Engineer: The target is L-dopachrome isomerase from Hexamitinae, with this sequence: MPCAIIHSNVNIDQAKSDQLTSEISRVIAKCADKPEAYVMVGYQHVVSLAFGGSNQPAAFVELSSIGALDPDKNKTMSQQISQKFAELLSIDGSRVYVTFTEVKPSNWGFNGTTF

The starting minibinder is: SLEEEALAAIRTYVRDLRELLESEEYTEEEVERLTENFAAFFKMDLERILGAGNVRAIERFIEELKRRLRRAGRAYLRELARR

Co-folded model of the target and the binder:
């Protein structure tokens, strides 16, 4: 059950945001080997996002999941997510952070209950 | 075929429930709620694969998924009781 929230100082319109979240959703589903129906992806514009002392274009992705995370999958997801930021938002991969957080099923709520 | 795609998805959802059940201890009630939640995800996939208007086909595949998830759940509960 992956959920990724994207934070970026790049201001994009609805159409670009929908494209980015859809493409990243597919990357996550494919890399995690999970149905895309499980995947949630959101884009949050942050007015300022300093990285390395610079407010140049950057992104921080918080990816949480019940399972489906391991060092190899995480490496592949980081690579492919960074490629989408470069392709769609012109954000260089050297300015993209991705964190991968495993969440206990009982700490993950869905449909009024937990897993 | 679309039917083959739907059947392949069932196998994925059954695998995913089994993996989840291996990670925690669940009561019978919790296993039933998990079954319903996985079925809700599968309905979303079926609407994409088959089209939301294919109500009878969607219902048939959902019931097949639920049968297999409940079978996996019963096996898990039996194994848990042995411990």
């Amino acid at each position: 059950m992956p959920c990724a929230i994207i934070h970026s100082n790049v201001n994009i319109d609805q159409a670009k945001s929908d494209q980015l979240t859809s493409e990243i959703s597919r990357v996550i589903a494919k890399c995690a080997d999970k149905p895309e129906a499980y995947v949630m992806v959101g884009y949050q514009h942050v007015v300022s996002l300093a990285f390395g002392g610079s407010n140049q274009p950057a992104a921080f992705v918080e990816l949480s999941s019940i399972g489906a995370l391991d060092p190899d999958k995480n490496k592949t997801m980081s690579q492919q997510i960074s490629q989408k930021f470069a392709e769609l938002l012109s954000i260089d991969g050297s300015r993209v952070y991705v964190t991968f957080t495993e969440v206990k099923p009982s700490n993950w709520g869905f449909n009024g209950t937990t897993f | 075929s679309l039917e083959e795609e739907a059947l392949a998805a069932i196998r994925t959802y059954v695998r995913d429930l089994r993996e989840l059940l291996e990670s925690e201890e669940y009561t019978e009630e919790e296993v039933e709620r998990l079954t319903e939640n996985f079925a809700a995800f599968f309905k979303m996939d079926l609407e994409r694969i088959l089209g939301a208007g294919n109500v009878r086909a969607i219902e048939r595949f959902i019931e097949e998924l639920k049968r297999r998830l409940r079978r996996a759940g019963r096996a898990y509960l039996r194994e848990l009781a042995r411990r």

Analyst: All structures and binding effects here are model predictions, so experiments might show something different.

Engineer: How does Leu20Gln/Leu34Val alter the way the binder recognises the target?

Analyst: Predicted recognition worsens. The binder's Leu20, in helix 1, rests against target Pro105 and Phe115, and its Leu34, in helix 2, also meets Phe115. Both replacements keep those partners, but a polar glutamine and a shorter valine probably cover this hydrophobic patch less well. Binder Asn37 also trades its hydrogen bond to target Asn111 for one to the Thr114 backbone. The starting design remains the incumbent.

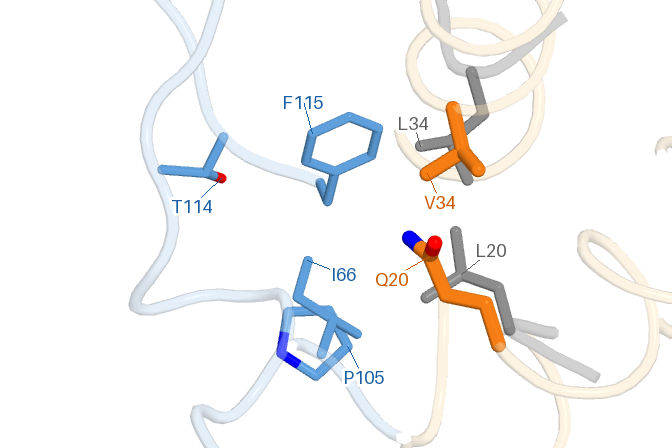
Leu20Gln/Leu34Val beside target Ile66, Pro105, Thr114 and Phe115, with old side chains gray, new ones orange and target residues blue. In every panel, a dashed line is a polar contact in that particular model; the text follows the consensus of the predictions, so the two can differ.

Engineer: Which word fits the Ala40Arg mutant's binding, stronger or weaker?

Analyst: Stronger, by prediction. Ala40, in the binder's helix 2, has no lasting contact with the target, while the longer arginine just reaches target Asn111. That reach to a polar neighbour may help, though so faint a contact hardly explains the gain. This mutant becomes the incumbent.

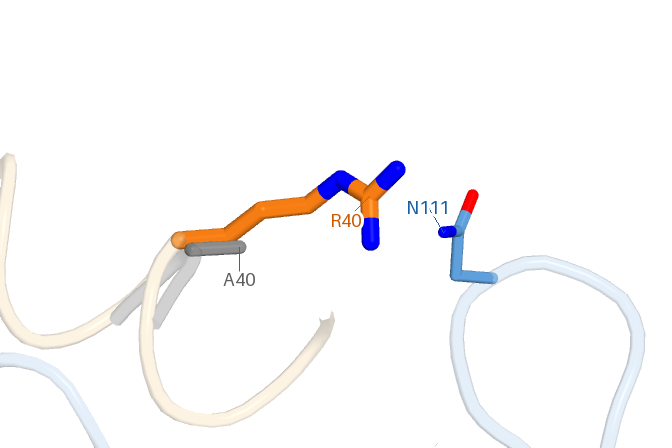
Ala40Arg with target Asn111.

Engineer: Is Asp45Thr deleterious, neutral or advantageous to binding?

Analyst: It is predicted to be severely deleterious. Asp45, in the binder's helix 2, only grazes target Pro35 and Ala37, yet the mutant cannot be placed reliably on the target. Those light contacts do not account for such a loss. The incumbent stays.

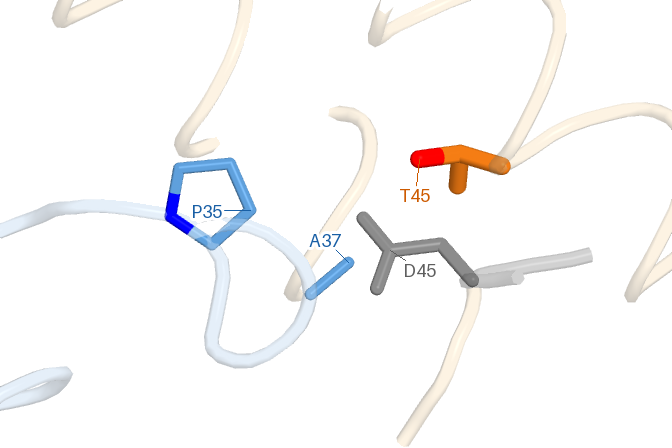
Asp45Thr with target Pro35 and Ala37.

Engineer: In what direction, if any, would Tyr13Phe/Glu24Arg move binding?

Analyst: Downward, as modelled. At binder position 13 in helix 1, phenylalanine lacks the hydroxyl but still lies against target Pro35 and Tyr38. In the binder's loop, Glu24 leans on target Pro105, whereas arginine instead hydrogen-bonds to the Phe115 backbone. Losing either the hydroxyl or the proline contact could be the cost, and neither swap is kept.

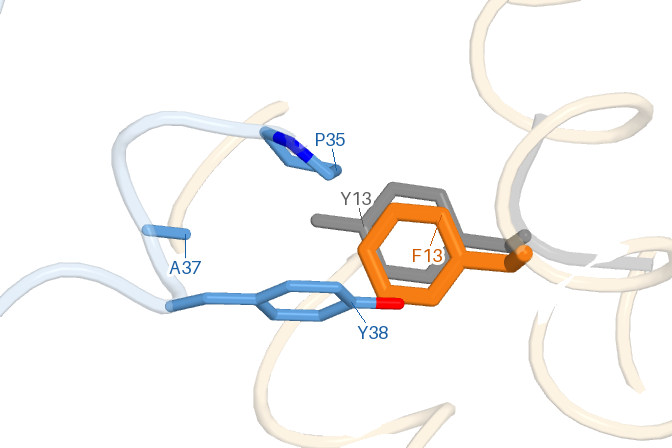
Tyr13Phe with target Pro35, Ala37 and Tyr38.

Engineer: How would you tag Thr12Val/Phe41Leu: better, worse or tie?

Analyst: Better, in the predictions. Valine at binder position 12 keeps threonine's contact with target Pro35, and a methyl in place of a hydroxyl plausibly suits that nonpolar ring. In helix 2, Leu41 retains phenylalanine's contacts with target Met1, Tyr38 and Phe110 but gives up Ala37 and Phe115. The binder's Phe38 now reaches Phe115, suggesting that the hydrophobic cluster repacks. The credit cannot be divided, and both swaps enter the incumbent.

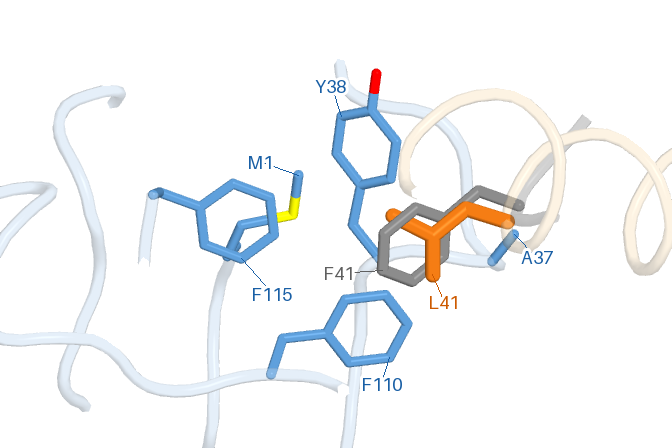
Phe41Leu with target Met1, Ala37, Tyr38, Phe110 and Phe115.

Engineer: Does Arg40Asp/Met44Ala confer improved recognition of the target?

Analyst: No, computed recognition is about the same. The binder's Arg40 now sits against target Asn111, while aspartate hydrogen-bonds to that residue and touches Phe110. Binder position 44 only skims target Ala37 with either side chain. Elsewhere, binder Phe38 loses target Phe115 as binder Asn37 picks it up. A positive charge at position 40 therefore seems dispensable in this pairing. The incumbent is unchanged.

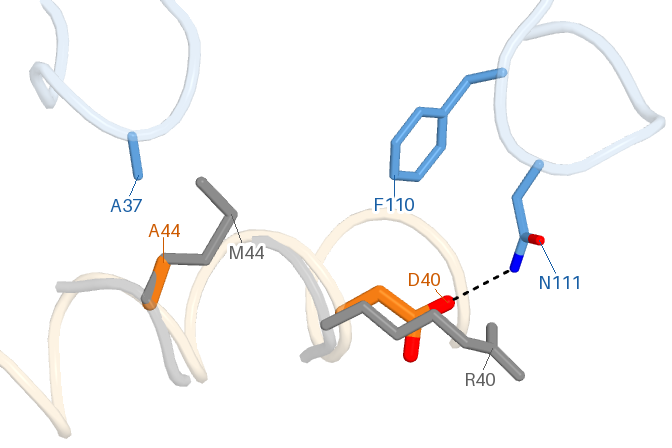
Arg40Asp/Met44Ala with target Ala37, Phe110 and Asn111.

Engineer: What does Asn37Gln/Asp45Lys do to recognition?

Analyst: Predicted recognition worsens sharply. In the incumbent, Asn37 touches target Phe110 and hydrogen-bonds to Asn111, while Asp45 brushes target Pro35 and Ala37. The mutant has no dependable bound arrangement, so its contacts are unknown. The longer amide might spoil the hydrogen bond, or the charge reversal might be unwelcome. Both swaps are dropped.

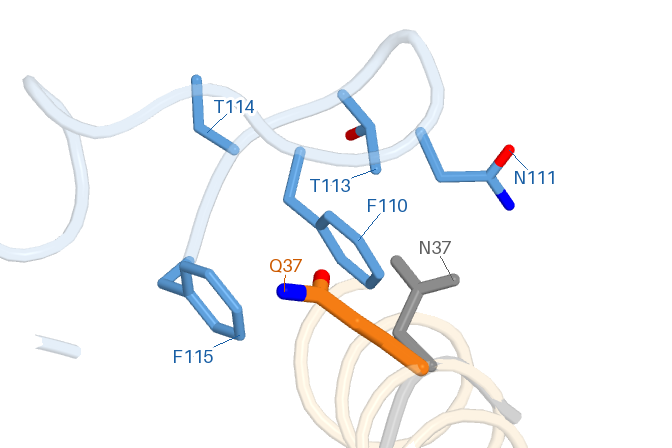
Asn37Gln laid onto the earlier design's pose, with target Phe110, Asn111, Thr113, Thr114 and Phe115.

Engineer: Is binding stronger or weaker with Ile10Met?

Analyst: Neither; it is modelled as about equal. Position 10 in the binder's helix 1 makes no sustained target contact with either hydrophobic side chain, which fits the tie. The incumbent keeps isoleucine.

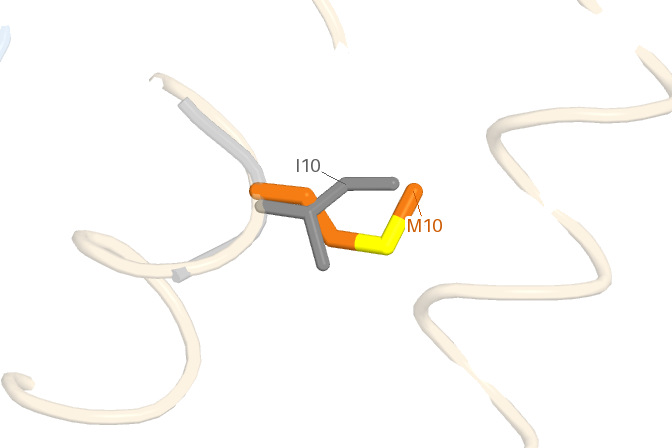
Ile10Met, with no target residue close enough to be drawn.

Engineer: Is Leu17Phe/Asn37His deleterious, neutral or advantageous?

Analyst: Advantageous, according to the prediction. Binder position 17, in helix 1, stays off the target. At position 37, histidine keeps the contact with target Phe110, adds Phe115, and hydrogen-bonds to the Thr114 backbone instead of Asn111. A ring that can also hydrogen-bond may suit this aromatic loop, although an indirect effect of Phe17 cannot be excluded. Binder Arg40 gains contact with target Phe110 and binder Asp16 with target Lys34, while binder Tyr26 loses its hydrogen bond to the target's Phe115 backbone. The pair joins the incumbent.

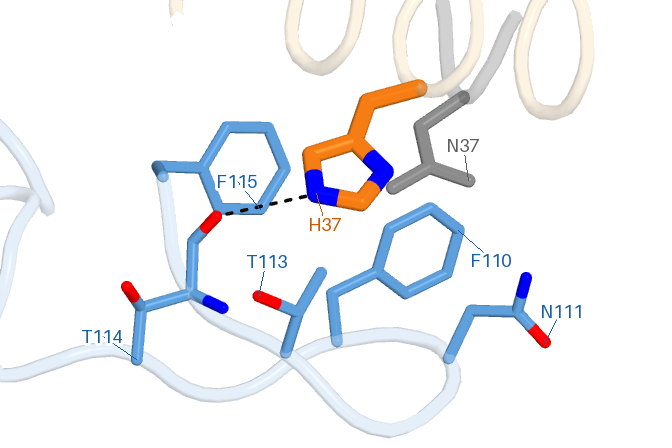
Asn37His with target Phe110, Asn111, Thr113, Thr114 and Phe115.

Engineer: Which way, if any, would Ser23Thr/Asp45Thr move binding?

Analyst: Upward, as computed. Before and after, binder position 23, at the end of helix 1, only grazes target Pro105, and position 45 only grazes Pro35 and Ala37. What is new is a salt bridge from binder Arg48 to target Glu36, which may explain the gain. Asp45Thr alone is very damaging in the earlier design, so its effect apparently depends on Ser23Thr or the swaps adopted in between. Both threonines are carried forward.

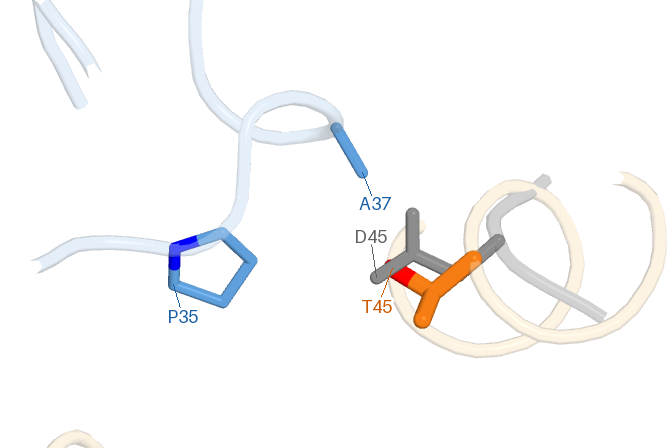
Asp45Thr with target Pro35 and Ala37.

Engineer: Better, worse or tie for Leu20Gly/Leu41Gly?

Analyst: Far worse, by prediction. The binder's Leu20 covers target Pro105 and Phe115, and its Leu41 nestles against target Met1, Tyr38 and Phe110. With the glycines, no trustworthy complex emerges. Glycine removes the hydrophobic side chains and tends to destabilise helices, and either effect could be responsible. The incumbent keeps both leucines.

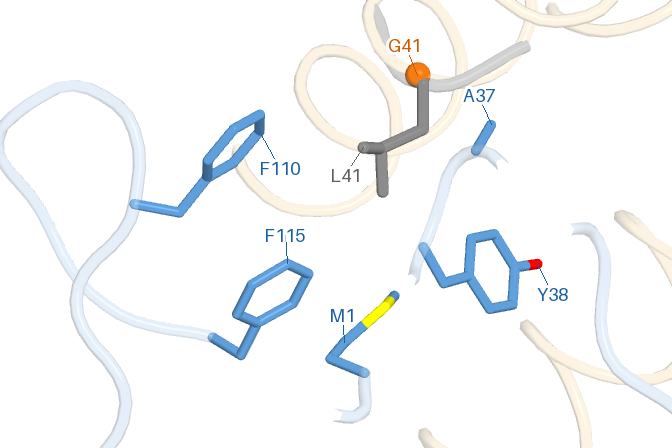
Leu41Gly laid onto the earlier design's pose, with target Met1, Ala37, Tyr38, Phe110 and Phe115.

Engineer: Does Glu4Ala/Glu64Arg confer improved recognition?

Analyst: No, modelled recognition is essentially unaffected. These positions, in binder helices 1 and 3, have no persistent target contact before or after, so the charge changes probably lie too far away to matter. The incumbent stands.

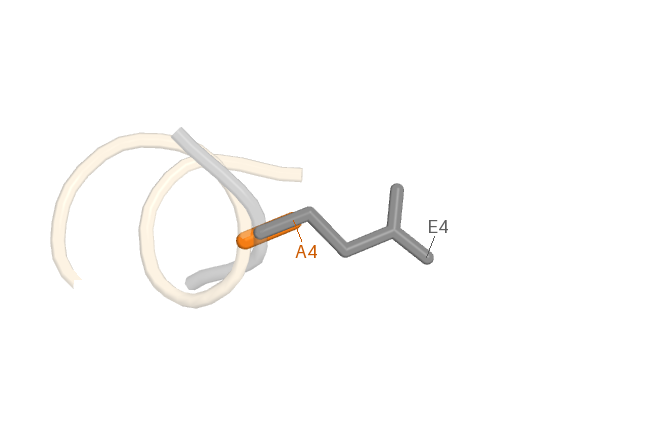
Glu4Ala, with no target residue near enough to be drawn.

Engineer: How does Glu19Arg/Arg48Val alter recognition?

Analyst: It is predicted to worsen. The binder's Glu19, in helix 1, forms a salt bridge with target Lys34, and arginine puts a positive charge beside that lysine instead. In helix 2, valine gives up Arg48's salt bridge to target Glu36 and finds no replacement contact. Lost charge pairing is the likely cause, though each swap's share is unknown. Neither is kept.

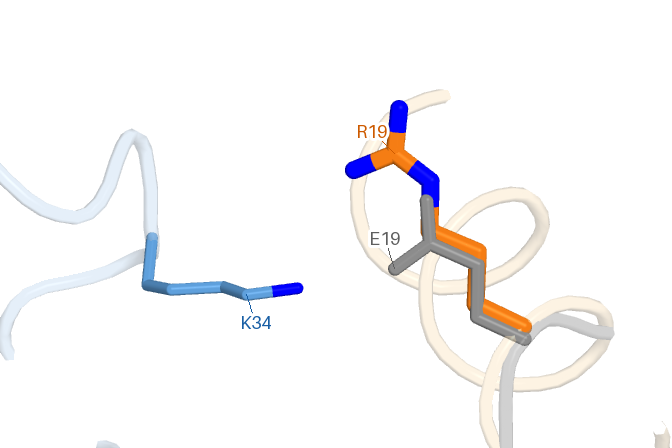
Glu19Arg with target Lys34.

Engineer: Stronger or weaker for Arg33Trp/Arg40Asn?

Analyst: Weaker, in the model. Arg33, in the binder's helix 2, lies along target Thr113 and hydrogen-bonds to the Thr114 backbone; tryptophan keeps only the Thr113 contact. Asparagine at binder position 40 still meets target Phe110 but loses Asn111. Binder His37 gains a hydrogen bond to target Thr113, which apparently does not make up for the arginines' reach. The incumbent holds.

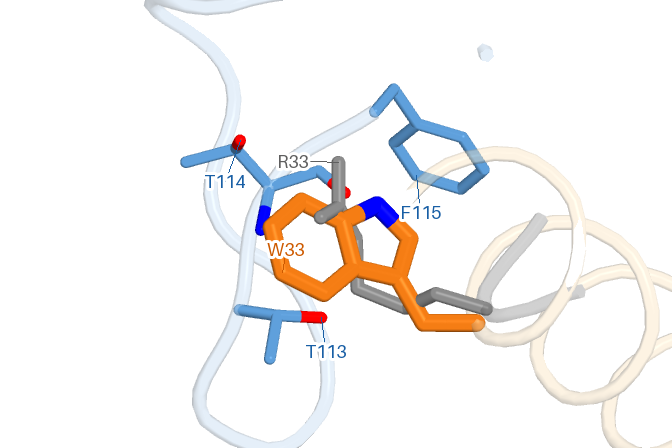
Arg33Trp with target Thr113, Thr114 and Phe115.

Engineer: Is Asp16Ser/His37Asp deleterious, neutral or advantageous?

Analyst: It is expected to be severely deleterious. The binder's Asp16 sits against target Lys34 and Tyr38, with a salt bridge to the first and a hydrogen bond to the second. Its His37 engages target Phe110, Phe115 and the Thr114 backbone. The mutant's placement is too uncertain to read, but serine lacks the charge and aspartate puts a charge where a ring meets aromatics, so both helices may lose their grip. The incumbent stays.

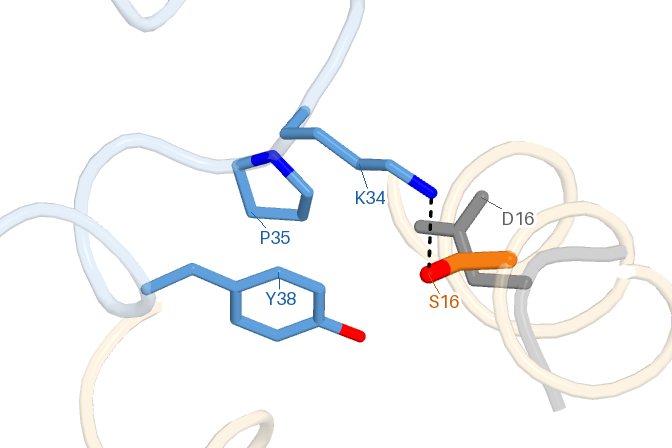
Asp16Ser laid onto the earlier design's pose, with target Lys34, Pro35 and Tyr38.

Engineer: In what direction, if any, would Phe61Tyr move binding?

Analyst: Predicted binding stays roughly put. Position 61, in the binder's helix 3, has no regular target contact as either residue, so the added hydroxyl presumably offers the interface nothing. The swap is not adopted.

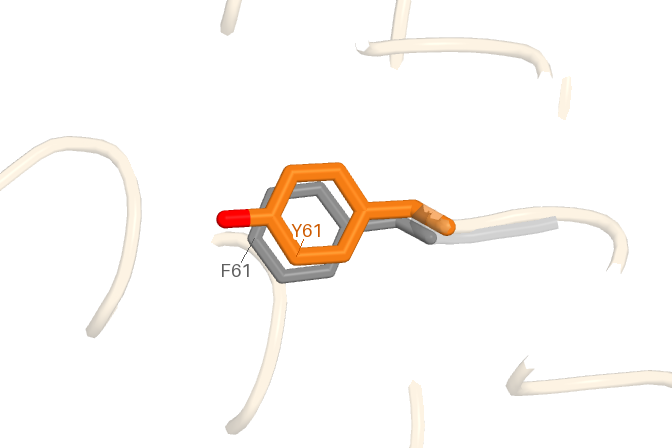
Phe61Tyr, with no target residue close enough to be drawn.

Engineer: Which design is best overall?

Analyst: The incumbent carrying Thr12Val/Leu17Phe/Ser23Thr/Asn37His/Ala40Arg/Phe41Leu/Asp45Thr. It is predicted to bind far better than the start, and its interface is modelled with confidence. Its sequence is: SLEEEALAAIRVYVRDFRELLETEEYTEEEVERLTEHFARLFKMTLERILGAGNVRAIERFIEELKRRLRRAGRAYLRELARR

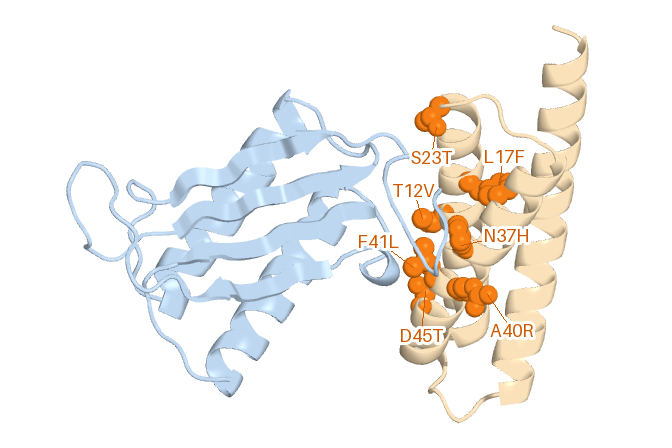
The whole final complex, with the target pale blue, the binder pale orange and side chains that differ from the start as orange spheres.

Engineer: What does this target want from a binder?

Analyst: The predictions favor a hydrophobic centre bordered by matched charges, though paired swaps leave most individual roles inferred. Binder Leu20, Tyr26, Leu34, Phe38 and Leu41 together cover target Met1, Tyr38, Pro105, Phe110 and Phe115, while binder Val12 and Tyr13 cover target Pro35. Acidic side chains at binder positions 16 and 19 pair with target Lys34, and arginines at 15 and 48 pair with target Asp33 and Glu36, respectively. Along the target loop from Phe110 to Phe115, the favored binder has a hydrogen-bonding ring at 37 and long polar side chains at 33 and 40, although aspartate at 40 is tolerated alongside Met44Ala.

The predictions argue against making the leucines at 20 and 34 smaller or polar, putting glycine in the contact helices, and removing or reversing the paired charges. Binder position 45 calls for caution, since threonine there appears in both a large loss and a gain. The swaps at 4, 10, 61 and 64, away from the interface, make little predicted difference.